Side-chain swaps in a nanobody designed against a DUF4019 protein

The target is a bacterial DUF4019 domain-containing protein.

Target sequence: MLIAGMFVLAGCSAGKDLPLAEQGVTDFHKKLDAGQFDALYAAAGDDLKRSATAATWDQLLAAVHRKLGAFKSGSSAGWNDNFTPSGHFLYLNYASDYERGKAQENFAFRITGGKALLVGYHVNSDALILN

Starting nanobody, numbered sequentially along the chain: QVQLVESGGGSVQPGGSLRLSCVVSGYTSSIQSVGWFRQVPGKGLEWVSGIIVIFNLTYYADSVKGRFTISQDNAKNTVYLQMNSLKPEDTAMYYCAATSERSLNEDAMDYWGKGTQVTVSS

Predicted structure:
């Protein structure tokens, strides 16, 4: 049978995992606005802690907070679900509006034990370059 | 168009080390993941390690965890595979591969290098 993609997994990903990751994005923006960068790092999955130090993480989020200002709103610009030998990941892309500019924000979550652990964050915005 | 060139293969005794390089050229801004795969003649490809570039997230097959380290240098458009404590069973042709998807799976790879041979023998 040629599979029309991932019909076996479509319900599972759309049902429970995506809302968990979206809640993780909401929590990220709340803590970002509150300056609670260390709390985000402490709660992150080990993958993130291997890819960035606490200091590098703090520098990035402090720059986002200072240069973009408060988060206003964001909308999903897409997502994809990825099952790999190293685990189950869900990547979310957001088109976000902040006080001082727009940003494209990319989130990676490890889905494990009914949780979505933040394991990656990347941001692209002219406000980060021009300011 | 994206091109991948591997280097750094060679012959080494068991317990030795090698560092493979994968230089990515062409339209490199579209690349989201790079992986290392290996093949013993007469067998299928085996995934070894991979990196999701924008997150600097690294992953390893169980057979190489703790011995191999994947890393990137974006200024040089290069991905490395540091291979330590090499064993005879690591003998294979090693390929780097890349895709615009955030996937480490073989079937998602759009671009492949020609490979570099690693031989571990006493």
């Amino acid at each position: 049978m040629l599979i029309a993609g991932m019909f076996v997994l479509a319900g599972c990903s759309a049902g429970k995992d995506l809302p968990l990751a979206e809640q993780g994005v909401t929590d990220f923006h709340k803590k970002l606005d509150a300056g609670q960068f260390d709390a985000l790092y402490a709660a992150a999955g080990d993958d993130l802690k291997r890819s960035a130090t606490a200091a590098t993480w703090d520098q990035l989020l402090a720059a986002v907070h200072r240069k973009l200002g408060a988060f206003k709103s964001g909308s999903s610009a897409g997502w994809n679900d990825n099952f790999t030998p190293s685990g189950h990941f869900l990547y979310l892309n957001y088109a976000s509006d902040y006080e001082r500019g727009k940003a494209q924000e990319n989130f990676a979550f490890r889905i494990t034990g009914g949780k979505a652990l933040l394991v990656g964050y990347h941001v692209n915005s002219d406000a980060l370059i021009l300011n | 168009q994206v091109q991948l060139v591997e280097s750094g293969g060679g012959s080494v005794q068991p317990g030795g080390s090698l560092r493979l390089s994968c230089v990515v050229s062409g339209y490199t801004s579209s690349i989201q993941s790079v992986g290392w795969f290996r093949q013993v003649p007469g067998k299928g490809l085996e995934w070894v390690s991979g990196i999701i570039v924008i997150f600097n997230l690294t992953y390893y097959a169980d057979s190489v965890k703790g011995r191999f380290t994947i890393s990137q240098d974006n200024a040089k458009n290069t991905v490395y595979l540091q291979m330590n404590s090499l064993k005879p069973e690591d003998t294979a042709m090693y390929y780097c591969a890349a895709t615009s998807e955030r996937s480490l799976n073989e079937d998602a790879m759009d671009y492949w290098g020609k490979g570099t041979q690693v031989t571990v023998s006493s």

All structures and effects on binding described here are computed predictions, presumably reasonable but not measured.

1. Swapping E to R at position 101, in the binder's CDR3, gives a mutant that ranks worse than the start, which remains the working design. Neither side chain contacts the target steadily, so the contacts do not explain the cost of this charge reversal.

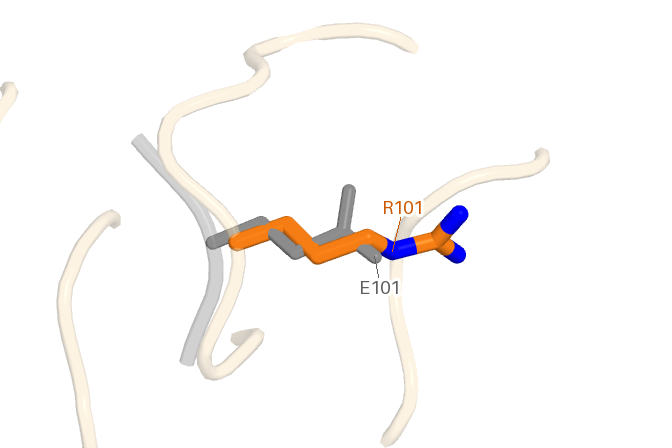
E to R at position 101, with the old side chain gray and the new one orange; target residues, elsewhere blue, are too distant to appear. In every panel, a dashed line is a polar contact in that particular model; the description keeps to bonds found in a majority of the models.

2. With F to L at position 55, in CDR2, the mutant ranks far worse. The phenylalanine rests against target strand residues Y91, N106, F107, A108, G120, Y121 and H122, whereas with leucine the binder cannot be placed reliably. A smaller, branched side chain probably cannot cover this surface as a flat ring does.

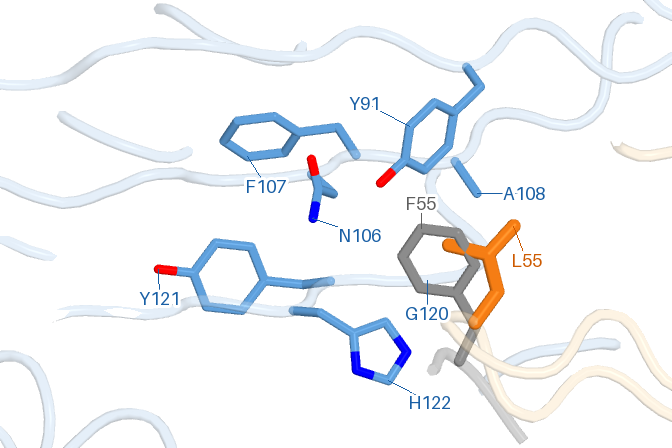
F to L at position 55, among target Y91, N106 to A108 and G120 to H122.

3. The swap of L to D at position 104, in CDR3, leaves the rank about level and is not kept. Leucine grazes target N82, while aspartate finds no steady partner. The binder shifts: its Q32 hydrogen-bonds to target N82, and its Q32 and I52 meet target Y91. Binder R102 meanwhile leaves Y91 and loses its hydrogen bonds to target N93 and N106, so gains and losses may cancel.

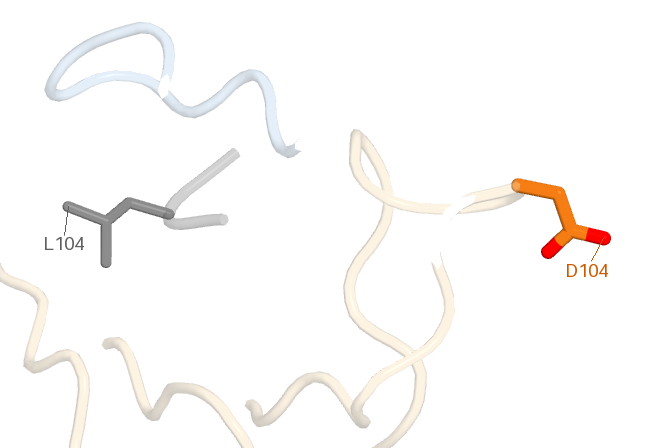
L to D at position 104, with the old binder overlaid on the new pose and no target residue in range.

4. A mutant with S to V at position 103 roughly ties with the working design, which stays unchanged. Valine sits more fully against target N82 than serine does, but nonpolar contact with this polar amide appears to add little.

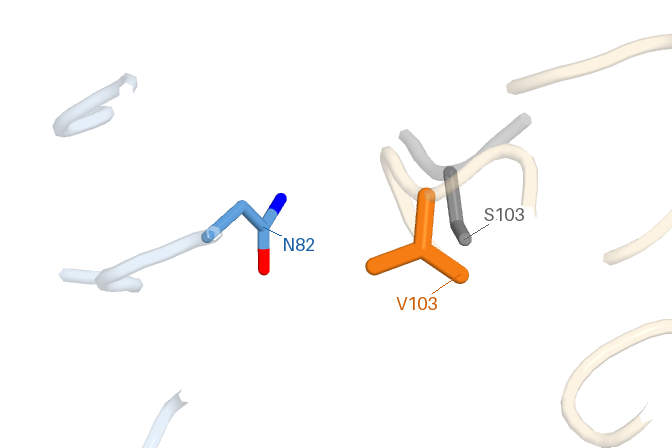
S to V at position 103, beside target N82.

5. Changing F to Y at position 55 is far inferior by the score. The ring's contacts around target Y91, A108 and G120 give way to a complex too uncertain to interpret. Tyrosine adds only a hydroxyl, which suggests that the site lacks room or a hydrogen-bonding partner at the ring's tip.

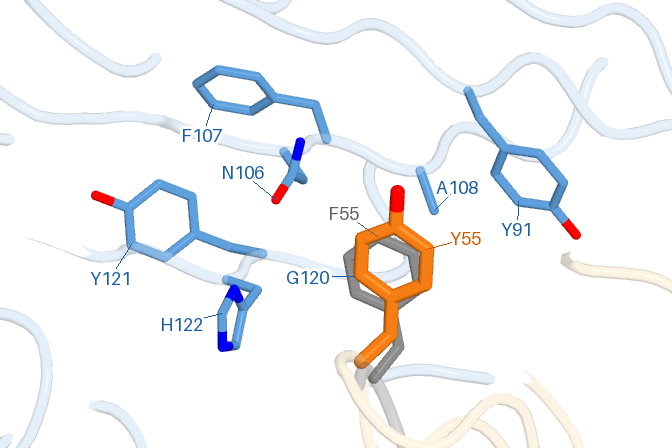
F to Y at position 55, among target Y91, N106 to A108 and G120 to H122.

6. Together, L to P at position 57, Y to L at position 59 and R to T at position 102 rank far worse. Beforehand, binder L57 lies against target D47 and V119, and binder Y59 hydrogen-bonds to D47 while touching target S86 and F89. Binder R102 engages target N82, Y91, N93 and N106. The mutant has no dependable placement. Proline may distort CDR2 and the shorter side chains may miss their partners, but no single swap can be blamed.

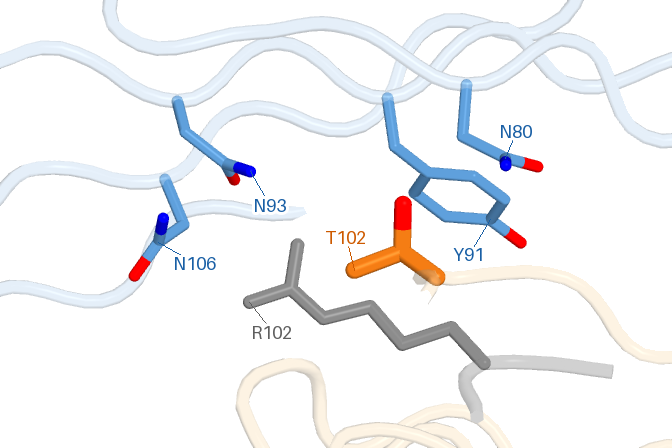
R to T at position 102, with target N80, Y91, N93 and N106.

7. Pairing F to W at position 55 with Y to N at position 59 ranks worse. Tryptophan keeps the ring's contacts except target H122 and hydrogen-bonds to the backbone of target N106. Asparagine bonds to target S86 but gives up target D47 and F89. Binder L57 now reaches F89, and binder R102 loses its bond to N106. The new interactions apparently fail to repay the losses, although the swaps' effects cannot be separated.

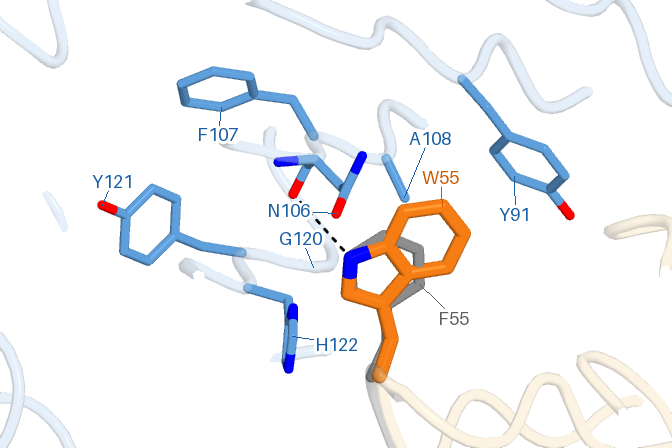
F to W at position 55, among target Y91, N106 to A108, G120 and Y121.

8. The mutant with Q to R at position 32, in CDR1, and R to E at position 102 ranks better and becomes the working design. Glutamate stays against target Y91 but drops the old arginine's hydrogen bonds to target N82, N93 and N106. Binder R32 brushes N93 and N106, where glutamine had no steady contact, and binder S103 gains a bond to N82. Moving the positive charge between loops may let CDR3 settle more favorably, but neither swap is tested alone.

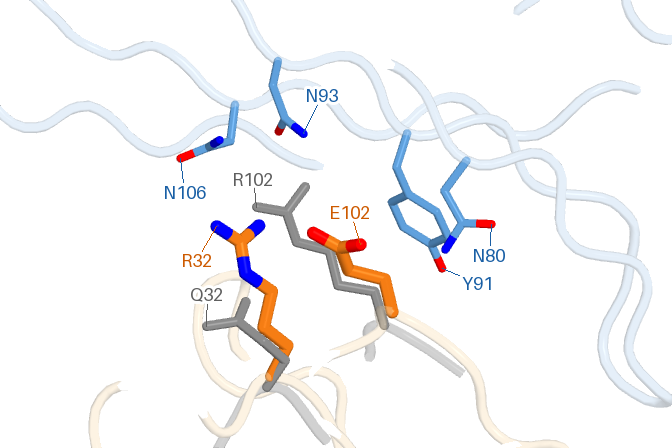
R to E at position 102 and Q to R at position 32, with target N80, Y91, N93 and N106.

9. Combining I to L at position 54, E to L at position 102 and N to S at position 105 is far inferior by the score. Binder L54 still meets target N106 and H122, and binder L102 still meets target Y91. Serine, perhaps too short, loses the asparagine's hydrogen bond to the backbone of target F83, and binder F55 parts from H122. These losses may contribute, as may the removed charge.

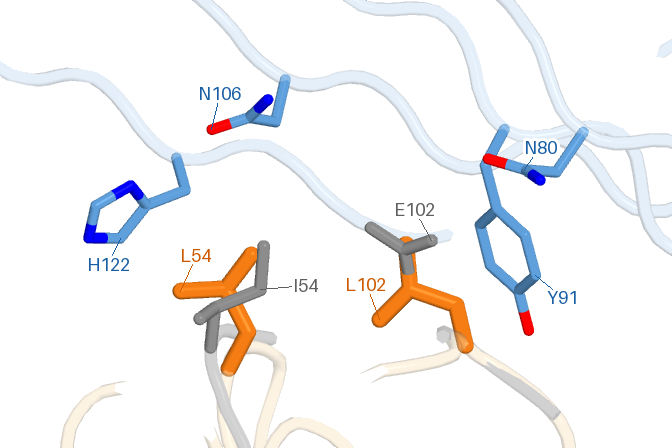
E to L at position 102 and I to L at position 54, with target N80, Y91, N106 and H122.

10. On the current working design, L to D at position 104 ranks worse. The light contact with target N82 again disappears and the binder shifts, bringing its R32 and I52 onto target Y91 in place of its E102. Binder S103 and N105 lose their hydrogen bonds to target N82 and F83, which plausibly accounts for the decline.

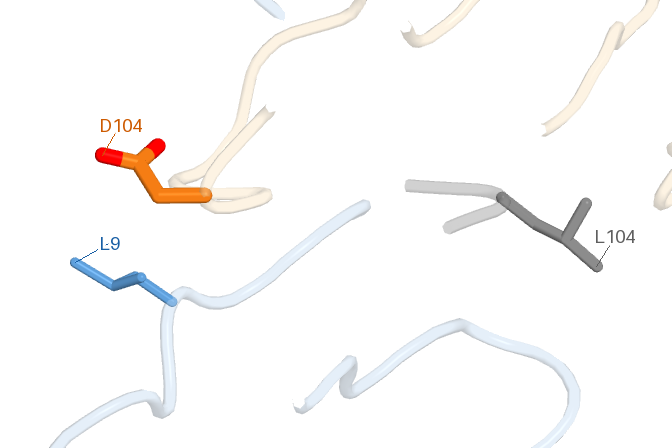
L to D at position 104, with target L9 and the old binder overlaid on the new pose.

11. With R to L at position 32 and N to Q at position 105, the mutant ranks far worse. In a shifted pose, leucine settles against target Y91 as binder E102 leaves it. Glutamine lacks the bond to the target F83 backbone, and binder S103 loses target N82. As in mutant 9, asparagine's exact reach may matter, though accompanying swaps cloud both cases.

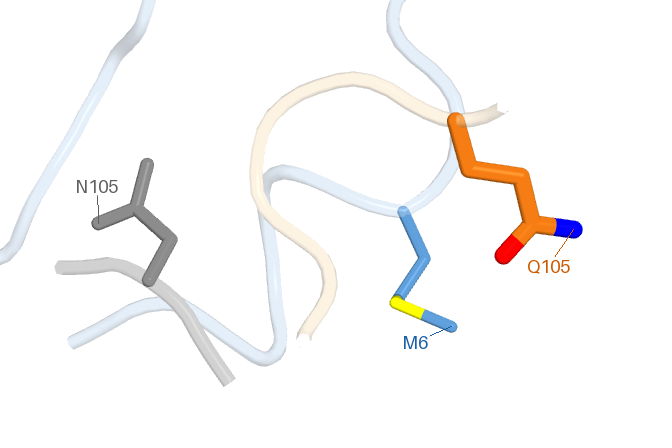
N to Q at position 105, with target M6 and the old binder overlaid on the new pose.

12. A mutant carrying V to I at position 53, E to R at position 101 and L to D at position 104 is superior by the score, and all three swaps are kept. Position 53 has no steady target contact before or after, and position 101 loses a faint one with target N80. Aspartate now hydrogen-bonds to target S86, replacing leucine's glancing contact with target N82. That bond may help, but the swaps at 101 and 104 bring no gain when tried singly, so the benefit seems to depend on context.

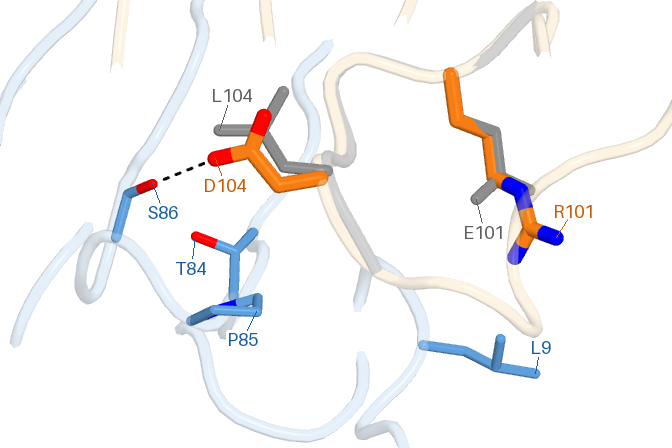
L to D at position 104 and E to R at position 101, with target L9, T84, P85 and S86 and the old binder overlaid on the new pose.

13. Swapping A to D at position 108 of the binder ranks better and is carried forward. Alanine has no steady target contact, and aspartate only skims target N82, but binder R101 gains a hydrogen bond to target N80. The effect may be indirect, with the carboxylate orienting that arginine.

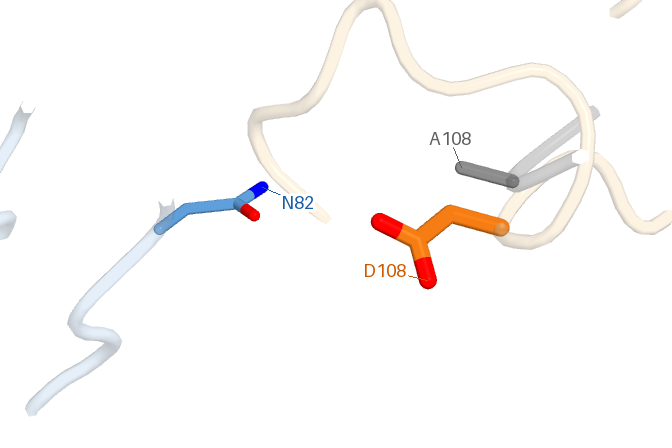
A to D at binder position 108, beside target N82.

14. The swap of I to N at position 52, in CDR2, is inferior by the score. Both side chains only graze target Y91, yet binder I54, L57 and R101 lose their contacts with target N106, V119 and N80, respectively. The hydrophobic isoleucine probably braces the surrounding loops.

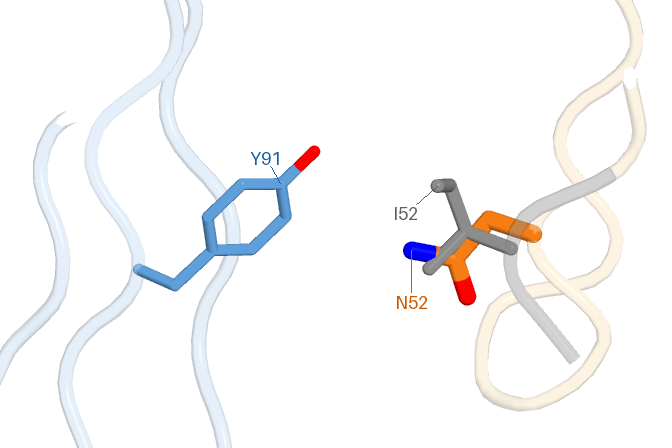
I to N at position 52, beside target Y91.

15. With T to W at position 58, the mutant ranks worse. Its backbone keeps a hydrogen bond to target R50, and the indole adds contact with R50 and S51 on a target helix, but binder N105 separates from target T84. Bulk on the CDR2 side may disturb the fit of CDR3.

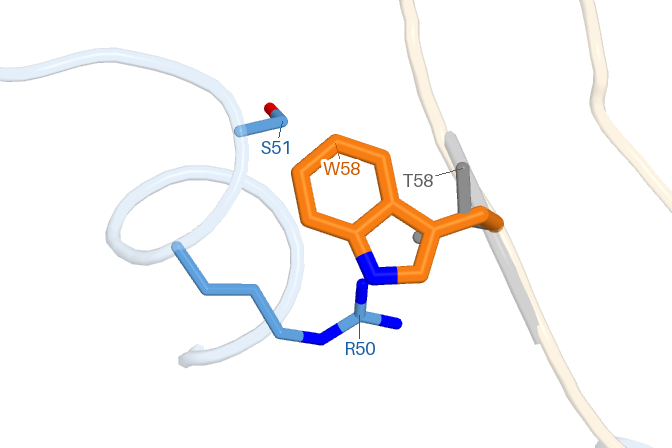
T to W at position 58, with target R50 and S51.

The best design overall is mutant 13, which ranks far better than the start and has a confidently predicted interface. It carries the new residues R32, I53, R101, E102, D104 and D108.

Final sequence: QVQLVESGGGSVQPGGSLRLSCVVSGYTSSIRSVGWFRQVPGKGLEWVSGIIIIFNLTYYADSVKGRFTISQDNAKNTVYLQMNSLKPEDTAMYYCAATSRESDNEDDMDYWGKGTQVTVSS

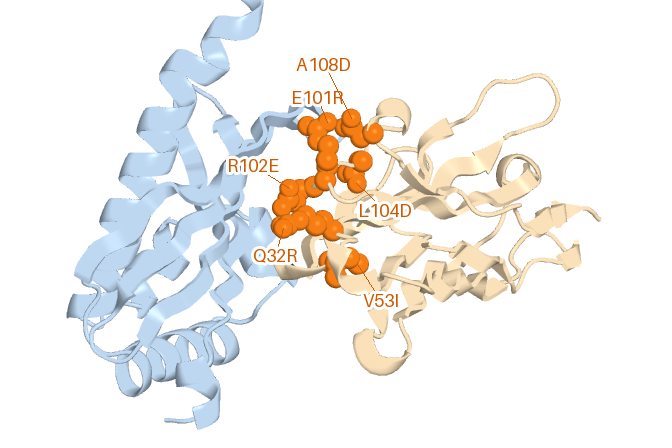
The final complex, with the target pale blue, the binder pale orange and side chains that differ from the start as orange spheres.

The predictions favor a largely hydrophobic CDR2 centered on phenylalanine at position 55, lying across the target's strands. Around it, binder I54 meets target N106 and H122, binder L57 meets target D47 and V119, and binder Y59 offers both a ring and a hydrogen bond to D47. The binder's framework W47 rests on target P85.

In CDR3 they favor polar residues at positions 101 to 105, hydrogen-bonding to target N80, N82, S86 and the F83 backbone. Binder E102 is favored in company with R32, and binder R101 and D104 in company with I53, with D108 a further gain. They disfavor leucine or tyrosine at 55, asparagine at 52 and tryptophan at 58. Less certainly, since only combined swaps test them, they disfavor replacing binder Y59 or N105.